The target is an iron-sulfur cluster assembly accessory protein from Thiotrichales.

Target sequence: MITVTPQAATQIRTASVQGNAIGLPLRIAIQQKPDGGLHYLMGFDDQQKDGDSTVETEGVTLVVDAASQPLAQGMSLDFVELEGKMEFIFINPNDPNYRAPQV

Starting minibinder: SKKELKKKAEKIMDRKVKALEKEFPDVVFKGRVSVRMDDGIPRYLIFIFFFKAARPGMSGKGKLYAKEANSPEEYEKVLDEIVEEVKKDLNQ

This is the structural model for those sequences.
């Protein structure tokens, strides 16, 4: 299950207005590199693909392609300020380069 | 036709994205354009997203750019503006 924070959901909706894409789902794709690292892609998408999974959360609709679904399990998407810039961040326990915070 | 306009717009987007990939080889890019007809007027929905690999505490970060354009000429202008904004953001 992908988690989307309220801040990330707000930015997704803002982007959909800016691109005249209201009502289109946001596609999330995760590509595994040969070195084991993960690449994350997002974009508004009007094309359904076989095996897509739909996630409705925080007032937004995400679509995750079949290959990405196991890699996206438990991932969080947030929208935060990093070094003076507002950016999306991906927090994914399935990513070998991710180090979870200690409890 | 809408089909021909979309195919042409996608070719332009692909060239711009490939140029970004060449200039920023450690950054992942995705570009997408959709064309919709509104009373015979083509509307271009324009998206670029970049992803950079992480630092401790996160898997990665990225930014989504989204704009619309209402003619083939405006599409190319707006796309170039987005590309310049992307370069500005990545060079900081």

Every structure and binding effect described here is computed, not measured.

## Mutant 1: F49V+G60M

With F49V+G60M, predicted binding goes down sharply. In the parent, meaning the best design so far, binder F49 rests against target L41, M42 and F90, while binder G60 forms a backbone hydrogen bond with target F90. The mutant has no reliable docked position. Valine probably underfills the hydrophobic patch, and methionine may crowd the paired strands, but either swap could be responsible.

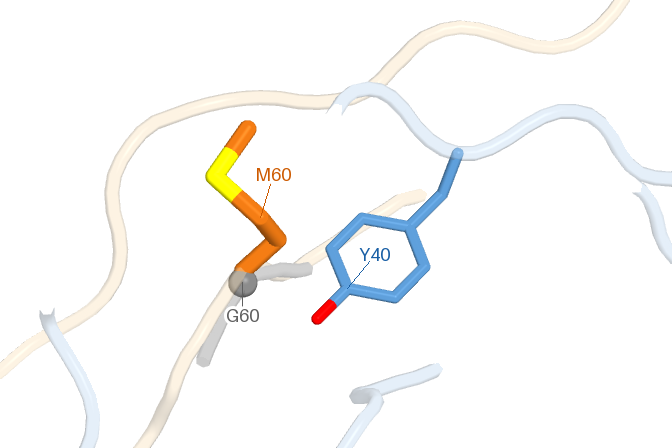
G60M beside target Y40, with the old side chain in gray, the new one in orange and the target in blue. In every panel, a dashed line is a polar contact in that particular model; the text counts only contacts that most of the models share.

## Mutant 2: A66R+E68L

As a binder, A66R+E68L is predicted to be far inferior to the parent. On the parent's third strand, A66 touches target A15, and E68 hydrogen-bonds to target N20. The mutant cannot be placed with confidence, so its contacts are unknown. A long, charged arginine may simply not fit where alanine sits.

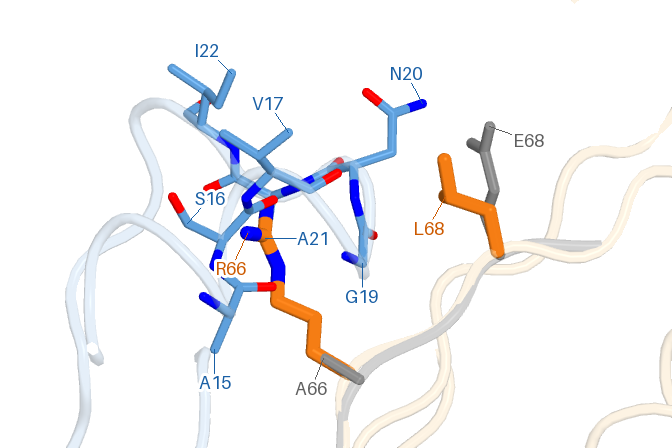
A66R+E68L laid onto the parent's pose, near target A15, G19 and N20.

## Mutant 3: F51Y+G57D

The bottom line on F51Y+G57D is poorer predicted binding. Binder F51 lies against target H39, Y40 and F90, while the binder's loop residue G57 only grazes target I91, Y98 and R99. No dependable complex emerges after the swaps. Burying tyrosine's hydroxyl could be costly, as could taking a flexible glycine out of the loop.

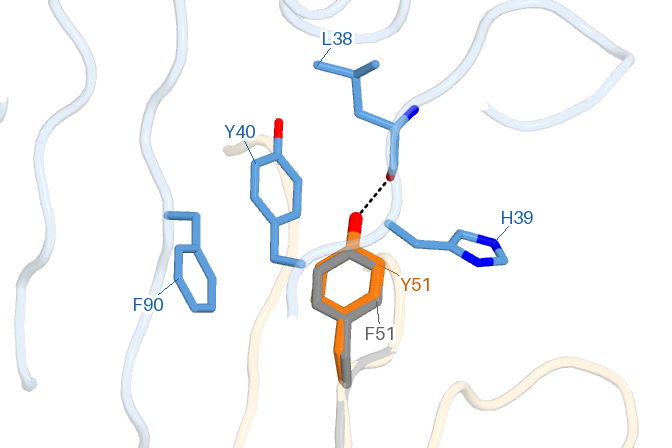
F51Y among target L38, H39, Y40 and F90.

## Mutant 4: R32H+A66M

Against the parent, R32H+A66M is predicted to leave a poorer binder. The parent's R32 forms a salt bridge with target D45, and its A66 meets target A15. How the mutant docks is uncertain. Histidine, shorter and mostly neutral, is unlikely to keep the bridge, and methionine needs much more room than alanine.

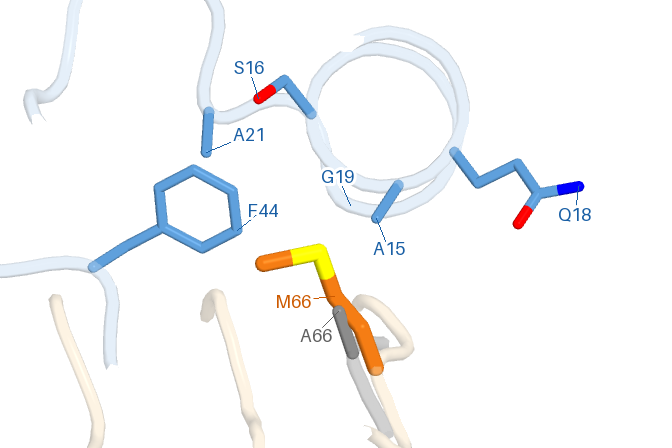
A66M near target A15, Q18 and F44.

## Mutant 5: G57E+D89W

What G57E+D89W produces is much weaker modelled binding. Binder D89, on the second helix, makes a backbone hydrogen bond with target K85, and binder G57 hardly reaches the target. The mutant has no trustworthy pose, and those modest contacts do not explain so large a drop.

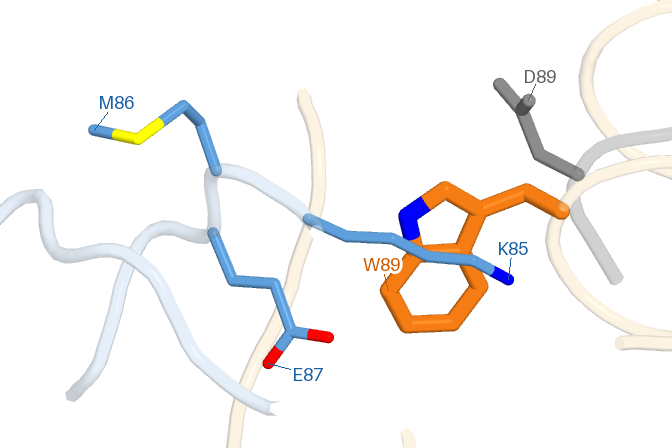
D89W beside target K85, M86 and E87.

## Mutant 6: L45F+F49L

With L45F+F49L, computed binding falls steeply. Both sit on the binder's second strand, where L45 touches target N20 and F49 covers target L41, M42 and F90. The new contacts cannot be read reliably. The pair may remove an aromatic ring from a surface that suits it while adding one at a more polar spot.

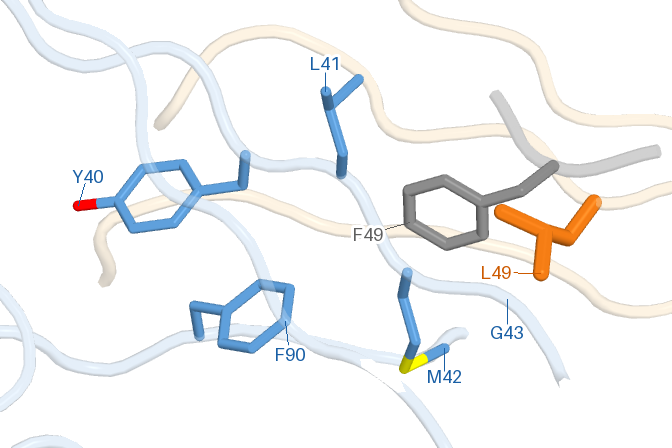
F49L facing target L41, M42 and F90.

## Mutant 7: S34I+K61R

For binding the target, S34I+K61R is expected to be far superior to the parent. Binder S34 has no consistent partner, whereas I34 leans against target D46. Binder K61 contacts target L82 and pairs with target E87, and R61 keeps both while adding a salt bridge to target E83.

Arginine's broad charged tip is well suited to spanning neighboring acids, and isoleucine favors strands and offers more packing surface. Either or both could supply the gain. This mutant becomes the parent.

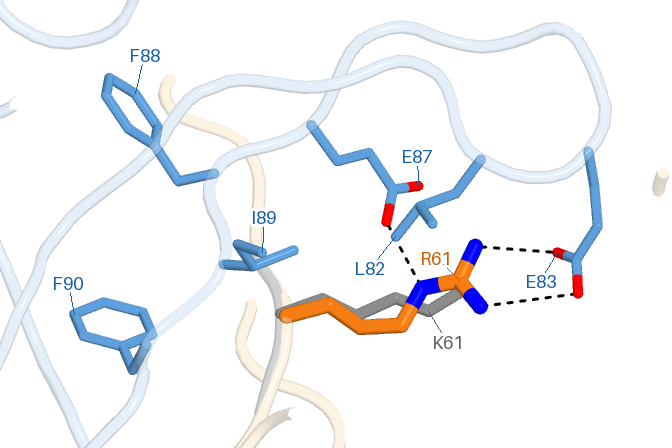
K61R with target L82, E83 and E87.

## Mutant 8: L45V+G62V

L45V+G62V comes down to much poorer predicted binding. Binder L45 contacts target N20, and binder G62 pairs its backbone with target F88. The mutant finds no convincing placement. Glycine lets strands approach very closely, so a branched side chain at 62 plausibly obstructs the pairing, though shortening residue 45 may contribute.

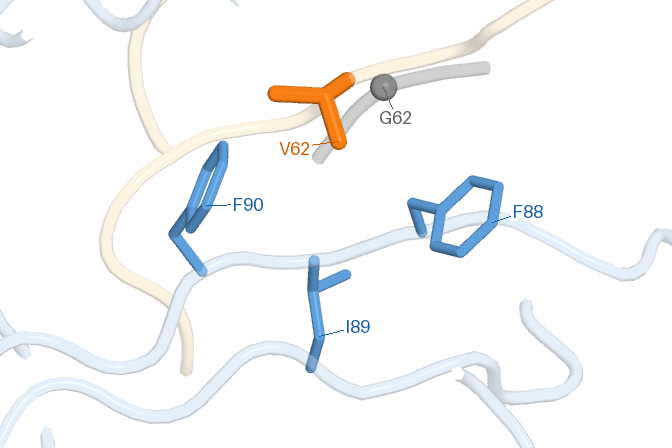
G62V next to target F88, I89 and F90.

## Mutant 9: R32V+L45H

R32V+L45H is predicted to bind less well than the parent. In this parent, R32 bridges to target D45 and D46 and hydrogen-bonds to the backbone of target F44. V32 merely brushes F44.

Binder H45 keeps leucine's contact with target N20 and adds hydrogen bonds to the target backbone at G19 and N20. Elsewhere, binder R36 picks up target L24, and binder L64 loses target F44. The lost charge pairing probably outweighs the additions.

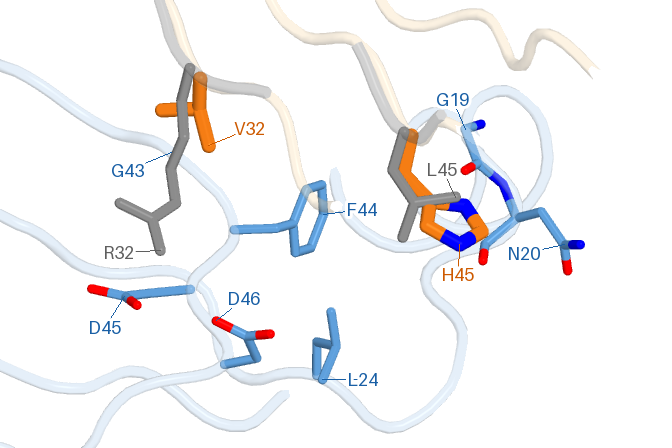
R32V+L45H with target G19, N20, F44, D45 and D46.

## Mutant 10: R32I+L45V

R32I+L45V yields weaker computed binding. Binder I32 only skims target G43 and F44, giving up arginine's hydrogen bond and salt bridges. Binder V45 scarcely reaches target N20, which leucine contacts, and binder A66 loses target Q18. A hydrophobic residue again looks like a poor substitute beside the target's aspartates, although that swap is not tested alone.

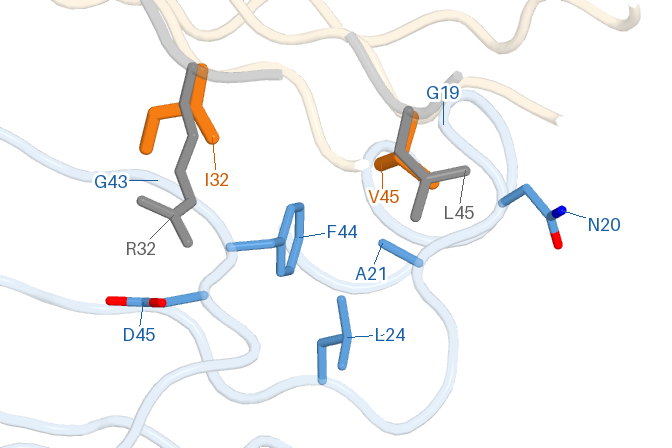
R32I+L45V near target N20, G43, F44 and D45.

## Mutant 11: V28Q+L64V

With V28Q+L64V, predicted binding drops a long way. Binder Q28 keeps valine's contact with target H39 and adds hydrogen bonds to it and to the backbone of target Y40, but binder F51 loses H39. Shrinking binder L64 to valine retains target M42 and trades target F44 for F88. The new polar bonds apparently cannot make up for the disturbed packing.

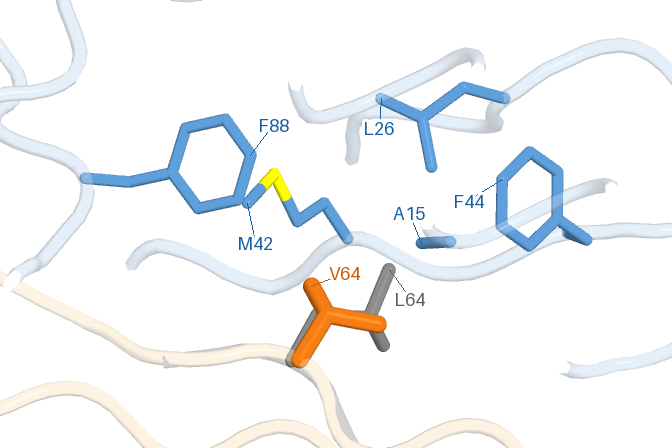
L64V among target A15, M42, F44 and F88.

## Mutant 12: V28S+K67G

In modelled binding, V28S+K67G is inferior to the parent. Binder S28 replaces valine's packing against target H39 with a hydrogen bond. Binder position 67 stays at the fringe of target Q18 and G19 with either residue. The cost could come from lost nonpolar contact, or from glycine loosening the third strand.

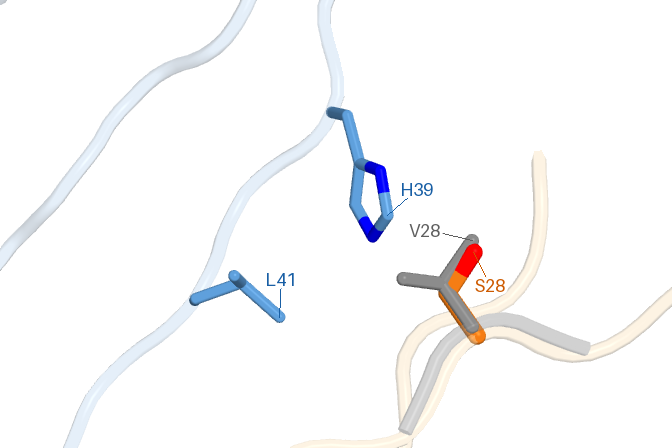
V28S beside target H39 and L41.

## Mutant 13: L64P+E68A

The verdict on L64P+E68A is far poorer predicted binding. Binder P64 touches target F88 in place of M42 and F44, and binder A68 gives up glutamate's hydrogen bond to target N20. Binder A66 also loses target Q18.

New contacts from binder K30, R36 and L45, to target L41, L24 and A21 respectively, do not compensate. Proline lacks a backbone NH and probably distorts the strand, besides removing leucine's reach.

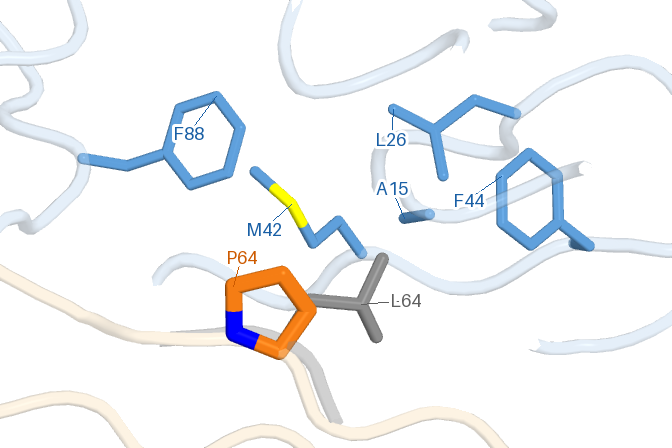
L64P amid target M42, F44 and F88.

## Mutant 14: L45S+A53P

Against the parent, L45S+A53P is predicted to make a better binder. Where binder L45 simply rests on target N20, S45 hydrogen-bonds to the target backbone at G19 and N20. Binder E68 loses its hydrogen bond to N20, and binder position 53 has no lasting target contact before or after.

A small polar side chain seems to suit this stretch of backbone. Histidine makes similar bonds in mutant 9, but there binder R32 is lost as well. Proline might also help by stiffening the binder, so the credit remains open. Both swaps are carried into the new parent.

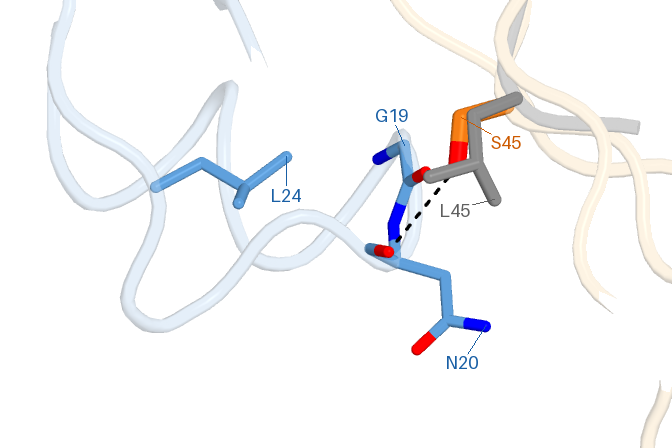
L45S with target G19, N20 and L24.

## Mutant 15: S45Q+G62Y

What S45Q+G62Y gives is much weaker expected binding. The parent's S45 bonds to the target backbone at G19 and N20, and its G62 pairs with target F88. The mutant's bound arrangement is unresolved. As with valine, tyrosine at 62 may hold the strands apart, while glutamine may be too long to copy serine's geometry.

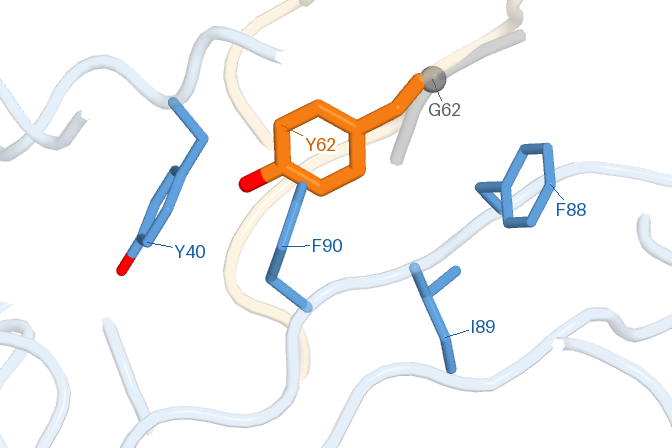
G62Y near target Y40, F88 and F90.

## Mutant 16: I34Y+G60I

With I34Y+G60I, modelled binding goes down heavily. In the parent, I34 meets target D46 and G60 pairs with the backbone of target F90. No credible pose shows what replaces them. Like methionine, isoleucine at 60 may crowd the strand pairing, though the larger ring at 34 could also interfere.

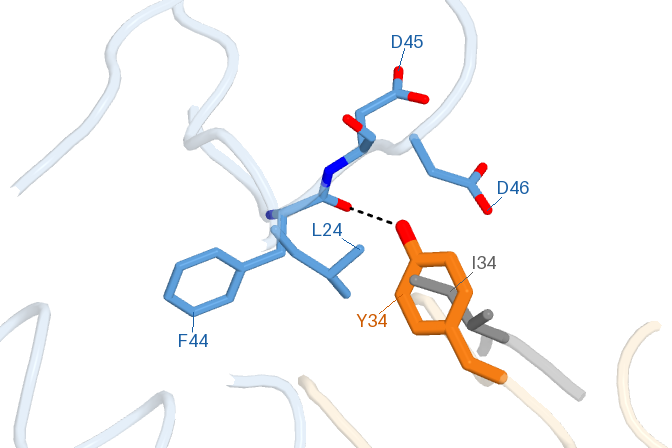
I34Y beside target L24, F44, D45 and D46.

## Mutant 17: V28A+E68F

V28A+E68F is predicted to bind about on par with the parent, which stays in place. Binder A28 still touches target H39. Binder F68 lies against target G19 and N20, replacing a glutamate that contacts N20 and pairs with the backbone of target Q18. Binder R55 gains a salt bridge to target E83, while binder L64 loses target F44. The gains and losses may roughly cancel.

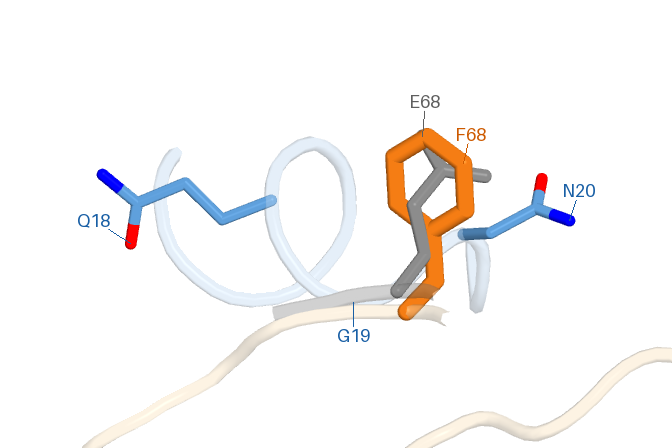
E68F alongside target Q18, G19 and N20.

## Mutant 18: F47E+F49D

The bottom line on F47E+F49D is poorer computed binding. The parent's F47 covers target G19 and F44, and its F49 covers target L41, M42 and F90. In the mutant, E47 contacts target G43 and F44, D49 keeps only target M42, and they hydrogen-bond to the backbones of F44 and M42 respectively.

Binder K63 gains target M86 and E87, and binder D89 bridges to target K85. However, binder R32 loses its bridge to target D46, and binder L64 loses target A15 and M42. Burying acids against a hydrophobic surface likely costs more than the new bonds return.

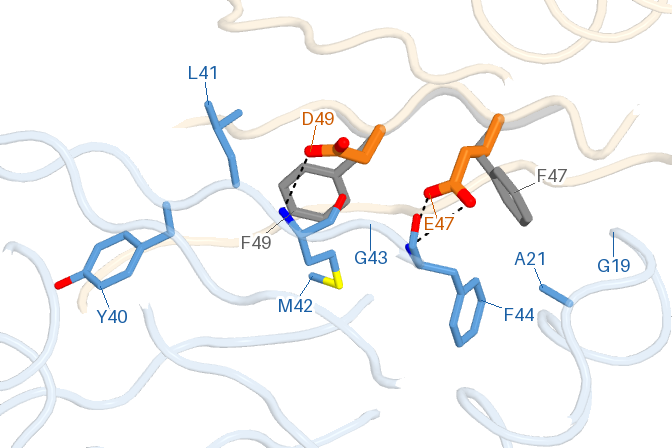
F47E+F49D facing target L41, M42, G43 and F44.

## What this target wants

The best design overall is mutant 14, which carries S34I+L45S+A53P+K61R and is predicted to bind far better than the start.

Final sequence: SKKELKKKAEKIMDRKVKALEKEFPDVVFKGRVIVRMDDGIPRYSIFIFFFKPARPGMSGRGKLYAKEANSPEEYEKVLDEIVEEVKKDLNQ

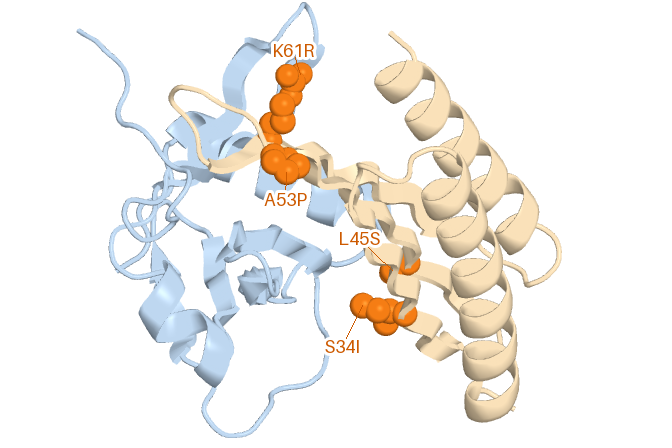
The final complex, with the target in pale blue, the binder in pale orange and the side chains changed from the start as orange spheres.

The predictions favor a binder strand that pairs closely with target F88 and F90 through S59, G60 and G62. Beside it, binder F47, F49, F51 and L64 supply large hydrophobic side chains for the surface around target Y40, L41, M42, F44 and F90. Binder M58 covers target L82 and I89, and small nonpolar residues suit binder positions 28 and 66.

Around that core, they favor arginine at binder 32 for target D45 and D46, with isoleucine nearby at 34, and arginine at binder 61 for target E83 and E87. Serine at binder 45 suits the target backbone at G19 and N20, while binder position 68 appears more tolerant.

Because the swaps come in pairs, these preferences are inferences. On that evidence, the predictions favor avoiding bulk at binder 60, 62 and 66, acids at 47 and 49, valine or proline at 64, and any trade of hydrophobic packing in the core for extra hydrogen bonds.